An arginine on one strand of ApaG, a Co2+/Mg2+ efflux protein from Flavobacteriaceae, placed a positive charge among the aromatic and aliphatic side chains of the site. A series of antibody Fv variants was ranked against this surface.

Target: MVSKITRGIKIIVKVQYVKQSLHLNNLVNFFNYEISIENQGNDVVQLLRRYWLIKDSFNNDEVVEGDGVIGQKPIVNPNETFQYTSGSYIQGVIGSMQGYFTFVNFSTSQIFHVRIPLFNMSVPYIYN

Starting Fv: VH: QVQLVQSGAEVKKPGASVKVSCKASGYSLKYYSINWVRQAPGQGLEWMGDIIFNNGKTQYDKKFQGRVTMTRDTSISTAYMELSRLRSDDTAVYYCARRRAREPYDPGDLVWGQGTTVTVSS VL: DIQMTQSPSFLSASVGDRVTITCRASQGIVNLLAWYQQKPEKAPKRLIYAASNLLSGVPSRFSGSGSGTEFTLTISSLQPEDFATYYCQQNFLTAWTFGQGTKLEIK

In silico complex, binder last:
Amino acid sequence: MVSKITRGIKIIVKVQYVKQSLHLNNLVNFFNYEISIENQGNDVVQLLRRYWLIKDSFNNDEVVEGDGVIGQKPIVNPNETFQYTSGSYIQGVIGSMQGYFTFVNFSTSQIFHVRIPLFNMSVPYIYN
Amino acid sequence: QVQLVQSGAEVKKPGASVKVSCKASGYSLKYYSINWVRQAPGQGLEWMGDIIFNNGKTQYDKKFQGRVTMTRDTSISTAYMELSRLRSDDTAVYYCARRRAREPYDPGDLVWGQGTTVTVSS
Amino acid sequence: DIQMTQSPSFLSASVGDRVTITCRASQGIVNLLAWYQQKPEKAPKRLIYAASNLLSGVPSRFSGSGSGTEFTLTISSLQPEDFATYYCQQNFLTAWTFGQGTKLEIK
């Protein structure tokens, strides 16, 4: 579990290894991550976009970005928490993800970034 | 709105090759993979493989390994699928479809091409 | 590879009926399953992602459920425009696998 606060918005990430699977003669390791977005500020905010940097010991770095999360652009009121689960896979046994969310503040109309803390994806029980 | 435009219908003889194109209109495929799926007349959907647009890495279903080649041209946002040594049972509609490479829970940005009919007959 | 098995292969029903289509995966896929609708001579249209989430513009009469290896698509009150072939598809691996399809005909 890792967390970071940016401009009163707390991001908490819990990562879980799910399983290894065979994909076109390559082993891949699938991880779920649960993201909690807690608005500790006084203003209403809305998540607009996501940006991820994905590192995989077996592959080059990869950037993923897009609108919202899991098809949503949540509005988060003061003292409210929005939580969702997503996932990714890596070919290696070690990798990481980090990035930021883009928000708008409804009181100021200001666009701002909220950092997603780096979290590691490590396969447990990988060694004989 | 985002579209994938595929090349036109092809009629081929057994033993020939066909190359189908799939072009992104007015946007970049940088963060996407292009999947190729075919459907023979009256049959289900059959995944053939994909290509990661940014780095050109490919994955092929075992059924097509050795006969299929997927490529892309980043300068014109176009993906290609070439199938060689064609047989009559390769007669099908060939679709391209894009998706985000690493986020299976995200619905985002799945787009299908219109399909390309390939007919293989003697 | 992950095999996807749909049941039934063919279904005939009347307007207003409740219809259920099932899909079984040969190994666990968490909830990473999509449902598609395909009408003749058209590309497949995705209705549901991650087992239960409707895409924008999909009528609320469509719903999905399941996790692990067992999944269902339900149409709560069948409409004339719903006749089509329906496919499940695992999205757990980057290599897609589809069910064999369920052809839904309206009586």

Every structure here was predicted, and every verdict on binding was computed from those models rather than measured. Numbering runs sequentially along each chain. Antibody residues are marked heavy or light, and all others belong to the target.

At the start, CDR-H3 reached from that arginine, Arg50, to Phe30, while CDR-L3 lay against Lys19, His23 and Leu24. Each round began from the best design so far, called the reference.

## Round 1: heavy 101

With heavy Ala101Lys installed, the Fv was predicted to be a superior binder, and it became the reference. This CDR-H3 alanine had only grazed Glu62, and lysine only grazed Val64, so the contacts did not explain the gain.

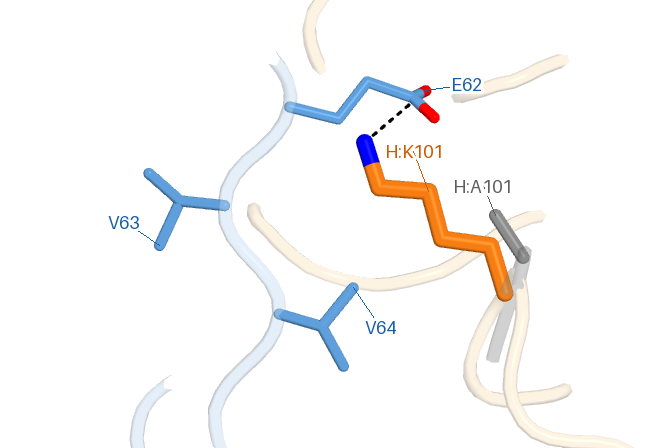
Heavy Ala101Lys is shown with the old side chain gray, the new one orange, and target Glu62, Val63 and Val64 blue. Here and below, any dashes link polar atoms that lie close in one sampled model; the text goes by what most predictions agree on, which may be fewer bonds.

## Round 2: heavy 107

Upon heavy Pro107Ala, the complex was expected to form less readily, and proline stayed. Its ring had rested against the target loop at Ile70 and Gly71, which alanine hardly reached. A new salt bridge from heavy Asp109 to Arg50 apparently could not repay the lost packing, or perhaps the lost rigidity.

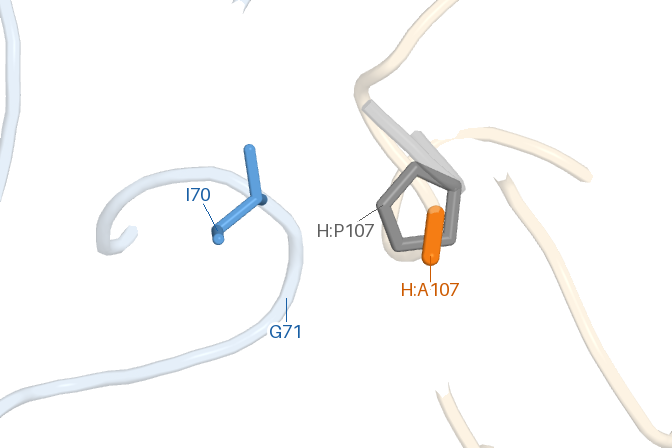
Heavy Pro107Ala is shown beside target Ile70 and Gly71.

## Round 3: heavy 105

The prediction was that heavy Tyr105Phe greatly weakened binding, so the reference stood. This CDR-H3 tyrosine had covered Phe30, Asn32, Ser86 and Gly87 and hydrogen-bonded to Asn32. Phenylalanine lacks only the hydroxyl, but the variant could not be placed reliably on the target, leaving the size of the drop unexplained.

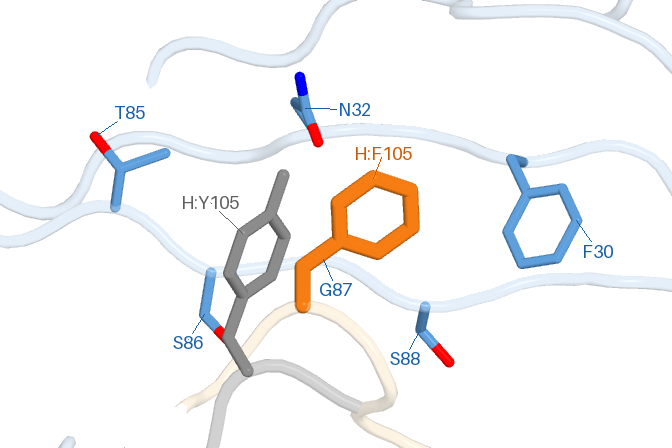
Heavy Tyr105Phe is shown with target Phe30, Asn32, Ser86 and Gly87.

## Round 4: heavy 105 and light 92

The variant with heavy Tyr105Leu and light Phe92Leu was expected to bind less avidly than the reference and was dropped. Heavy Leu105 kept Phe30 and Ser86 but lost Asn32 and Gly87. In CDR-L3, light Phe92 had pressed against Lys19 and Phe30, whereas leucine merely brushed Ser21.

Neither substitution could be blamed alone. This pair also lacked the tyrosine hydroxyl yet cost less than heavy Tyr105Phe, so the hydroxyl was probably not the whole story.

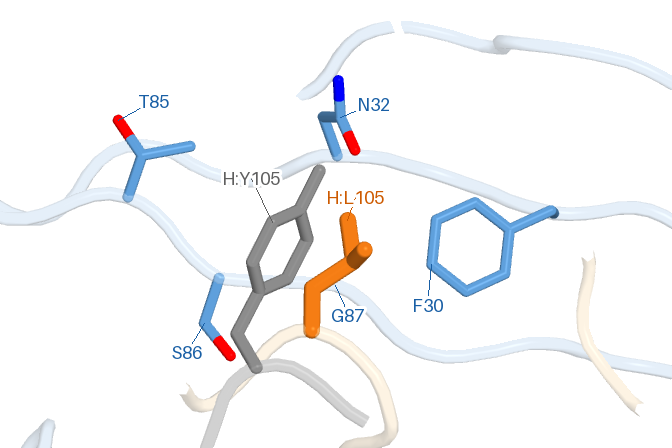
Heavy Tyr105Leu is shown near target Phe30, Asn32 and Ser86.

## Round 5: light 92

The takeaway for light Phe92Asp was that predicted binding deteriorated, and phenylalanine stayed. Aspartate formed a salt bridge with Lys19 but gave up the ring's packing against Lys19 and Phe30. Light Tyr49 also lost its hydrogen bond to the Ile70 backbone. A broad aromatic face seemed worth more here than a charge pair.

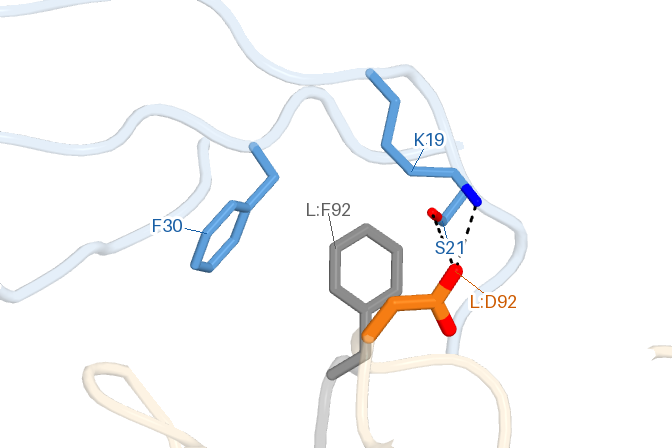
Light Phe92Asp is shown with target Lys19, Ser21 and Phe30.

## Round 6: heavy 105

With heavy Tyr105Lys installed, the Fv was modelled as a far inferior binder and was set aside. No dependable pose emerged to compare with tyrosine's contacts around Phe30 and Asn32. Since aromatic, aliphatic and charged replacements had all appeared in poorer variants, tyrosine's particular shape and polarity seemed to suit this patch.

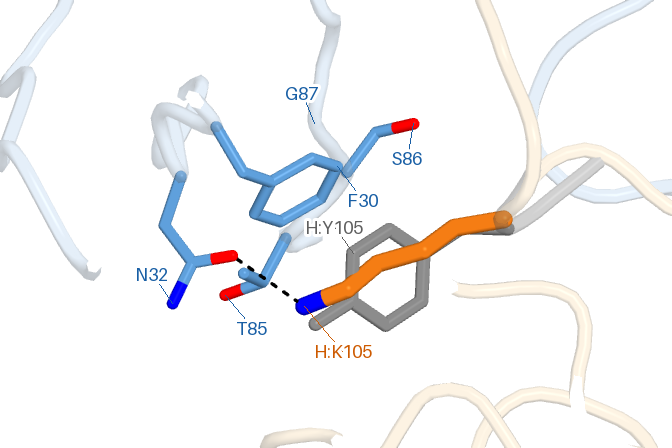
Heavy Tyr105Lys is shown beside target Phe30, Asn32 and Gly87.

## Round 7: light 94

Upon light Thr94Gly, the complex was predicted to form more readily, and glycine was carried forward. Threonine had leaned on Tyr89, which glycine scarcely touched. However, light Leu93 gained packing with Val28, light Ile2 with His23, and heavy Arg100 with Gly66. Removing a branched side chain may have let its neighbours settle closer.

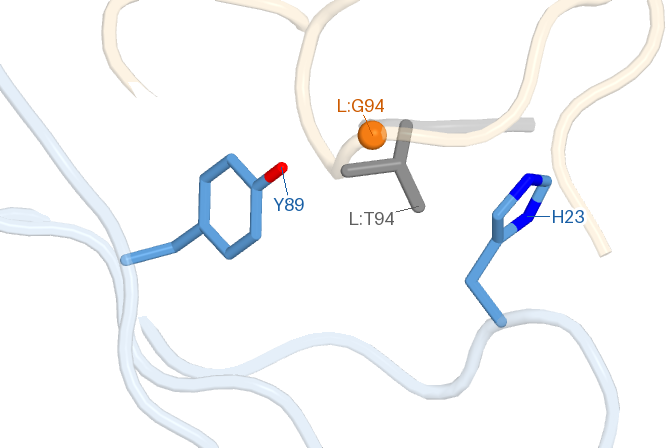
Light Thr94Gly is shown with target His23 and Tyr89.

## Round 8: heavy 102 and 106

The expectation was that heavy Arg102Trp with heavy Asp106Ser sharply weakened binding, so neither was kept. Tryptophan preserved arginine's packing against Ile54, Glu62, Val64 and Tyr89, but the Glu62 salt bridge became a hydrogen bond, and the bonds to Ser88 and the Tyr89 backbone vanished. Serine lost aspartate's salt bridge to Arg50 and its bond to the Ile70 backbone. Either set of losses could have been responsible.

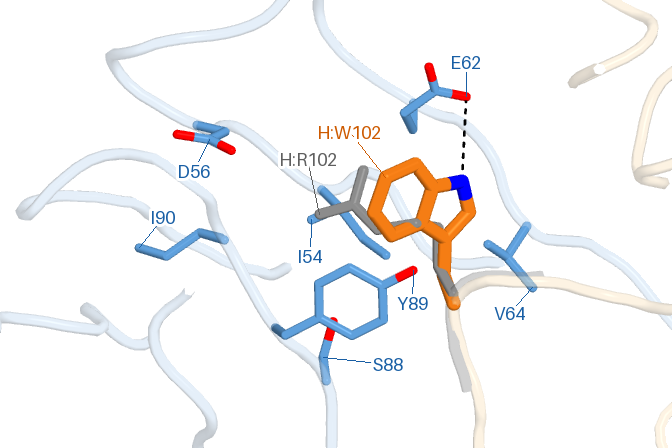
Heavy Arg102Trp is shown among target Ile54, Glu62, Val64 and Tyr89.

## Round 9: light 93

The light Leu93Ile variant was predicted to bind about as well as the reference, which remained unchanged. Both isomers lay against His23 and Val28. Although contacts shifted elsewhere, this patch appeared indifferent to where the side chain branched.

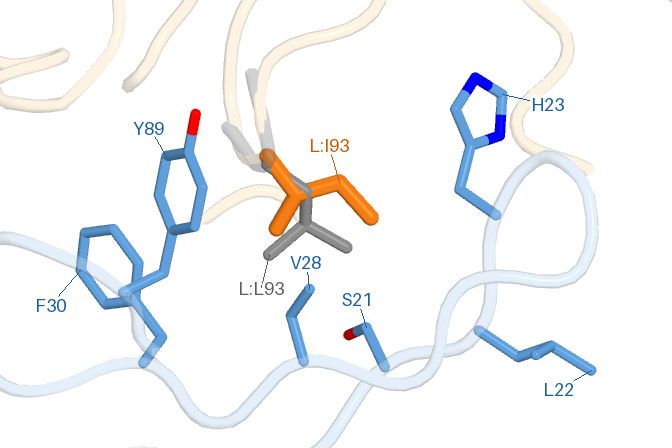
Light Leu93Ile is shown beside target His23 and Val28.

## Round 10: heavy 104

For heavy Pro104Trp, the takeaway was a steep fall in computed binding, and proline was retained. It had nestled against Phe30 and Tyr89. Tryptophan reached Val18, Phe30, Asn32 and Gly87, with a main-chain hydrogen bond to Gly87, but the pose shifted. Heavy Tyr31 left Val63 and Glu65, and heavy Lys57 traded Asn59 for Asn26. The bulky ring probably won its contacts by displacing the wider interface.

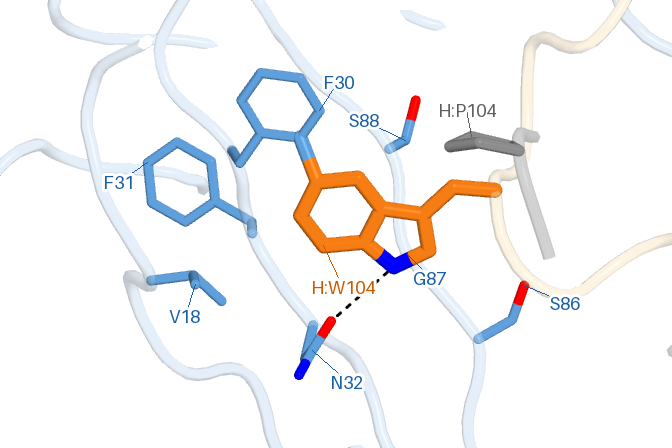
Heavy Pro104Trp is shown with target Val18, Phe30, Asn32 and Gly87.

## Round 11: heavy 52 and 102

With heavy Ile52Asn and heavy Arg102Lys installed, the Fv was predicted to be superior and became the reference. In CDR-H2, isoleucine had only skimmed Glu62, whereas asparagine hydrogen-bonded to it. Lysine lost arginine's Glu62 salt bridge but kept its packing and its bonds to Ser88 and the Tyr89 backbone. Heavy Arg100 also no longer sat close to the like-charged Arg50. The new bond and reduced repulsion may both have helped, though the credit could not be divided between the substitutions.

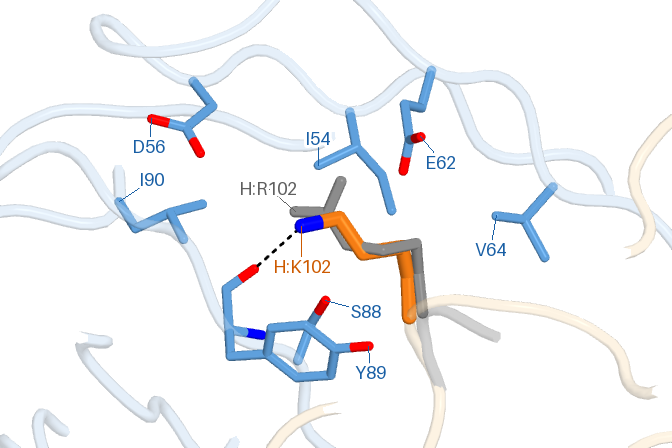
Heavy Arg102Lys is shown among target Ile54, Glu62, Ser88 and Tyr89.

## Round 12: heavy 103

Upon heavy Glu103Lys, the complex was expected to form far less readily, and glutamate stayed. It had packed against Arg50 and Val64, formed a salt bridge with Arg50 and hydrogen-bonded to Trp52. The lysine variant yielded no trustworthy arrangement, plausibly because it set one positive charge against another.

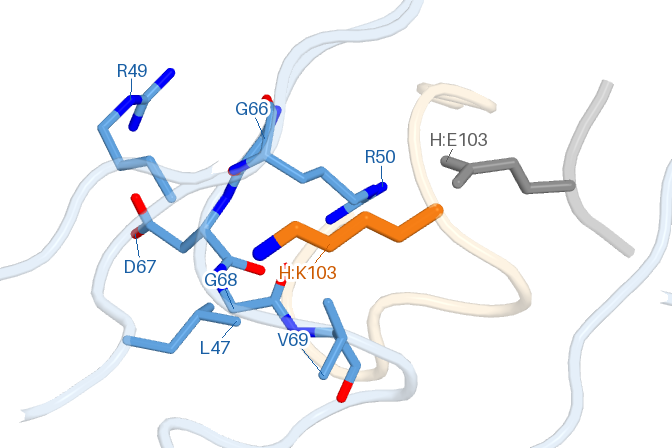
Heavy Glu103Lys, laid onto the reference pose, is shown near target Arg49, Arg50 and Asp67.

## Round 13: light 93

The prediction was that light Leu93Ser severely weakened binding, so leucine remained. Serine still met His23 but lost Val28, while heavy Lys102 lost its packing with Val64 and heavy Tyr105 with Asn32. Given that isoleucine had been tolerated, nonpolar bulk was probably what this position needed.

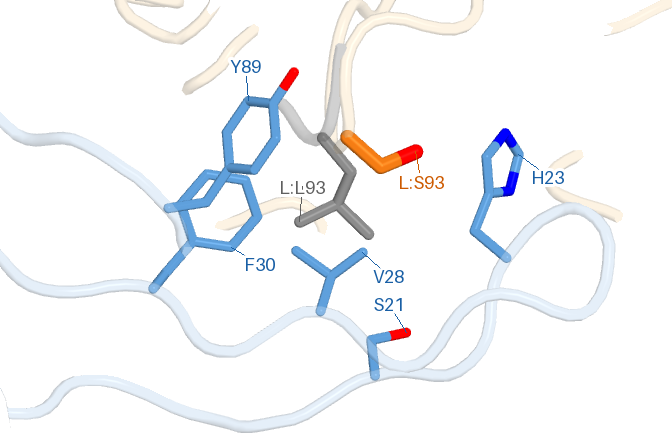
Light Leu93Ser is shown with target His23, Val28 and Phe30.

## Round 14: heavy 104 and light 28

The variant with heavy Pro104Trp and light Gly28Tyr was expected to bind far less avidly than the reference and was discarded. Proline had contacted Phe30 and Tyr89, and the CDR-L1 glycine's backbone had hydrogen-bonded to Lys19. The new pose was too uncertain to interpret. Tryptophan had already fared badly alone, so tyrosine's effect remained unknown.

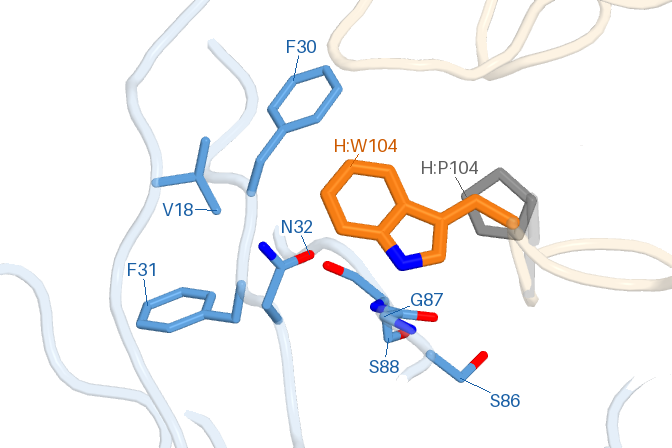
Heavy Pro104Trp is shown near target Val18, Phe30 and Asn32.

## What the predictions favored

The best design came from round 11 and carried heavy Ile52Asn, heavy Ala101Lys, heavy Arg102Lys and light Thr94Gly. It ranked far above the start, with a confidently predicted interface.

Final Fv: VH: QVQLVQSGAEVKKPGASVKVSCKASGYSLKYYSINWVRQAPGQGLEWMGDINFNNGKTQYDKKFQGRVTMTRDTSISTAYMELSRLRSDDTAVYYCARRRKKEPYDPGDLVWGQGTTVTVSS VL: DIQMTQSPSFLSASVGDRVTITCRASQGIVNLLAWYQQKPEKAPKRLIYAASNLLSGVPSRFSGSGSGTEFTLTISSLQPEDFATYYCQQNFLGAWTFGQGTKLEIK

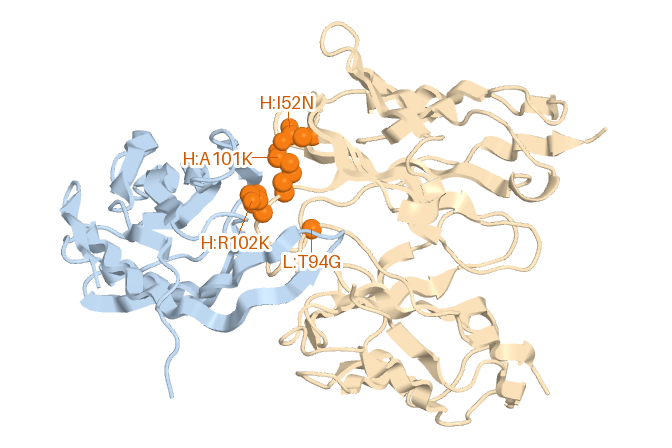
The whole final complex is shown with the target pale blue, the binder pale orange, and side chains that differ from the start as orange spheres.

The predictions favored an interface carried by CDR-H3 and CDR-L3. Acidic residues at heavy 103 and 106 faced Arg50, tyrosine at heavy 105 covered Phe30 and Asn32, and compact prolines suited heavy 104 and 107. Asparagine at heavy 52 and lysine at heavy 102 did well together around Glu62, and lysine was preferred to alanine at heavy 101 for no evident reason. CDR-L3 did best with an aromatic ring at light 92, leucine or isoleucine at light 93, and glycine at light 94.

The models disfavored a positive charge at heavy 103, great bulk at heavy 104, every tested replacement of heavy Tyr105, tryptophan at heavy 102 paired with serine at heavy 106, and smaller side chains at heavy 107, light 92 or light 93.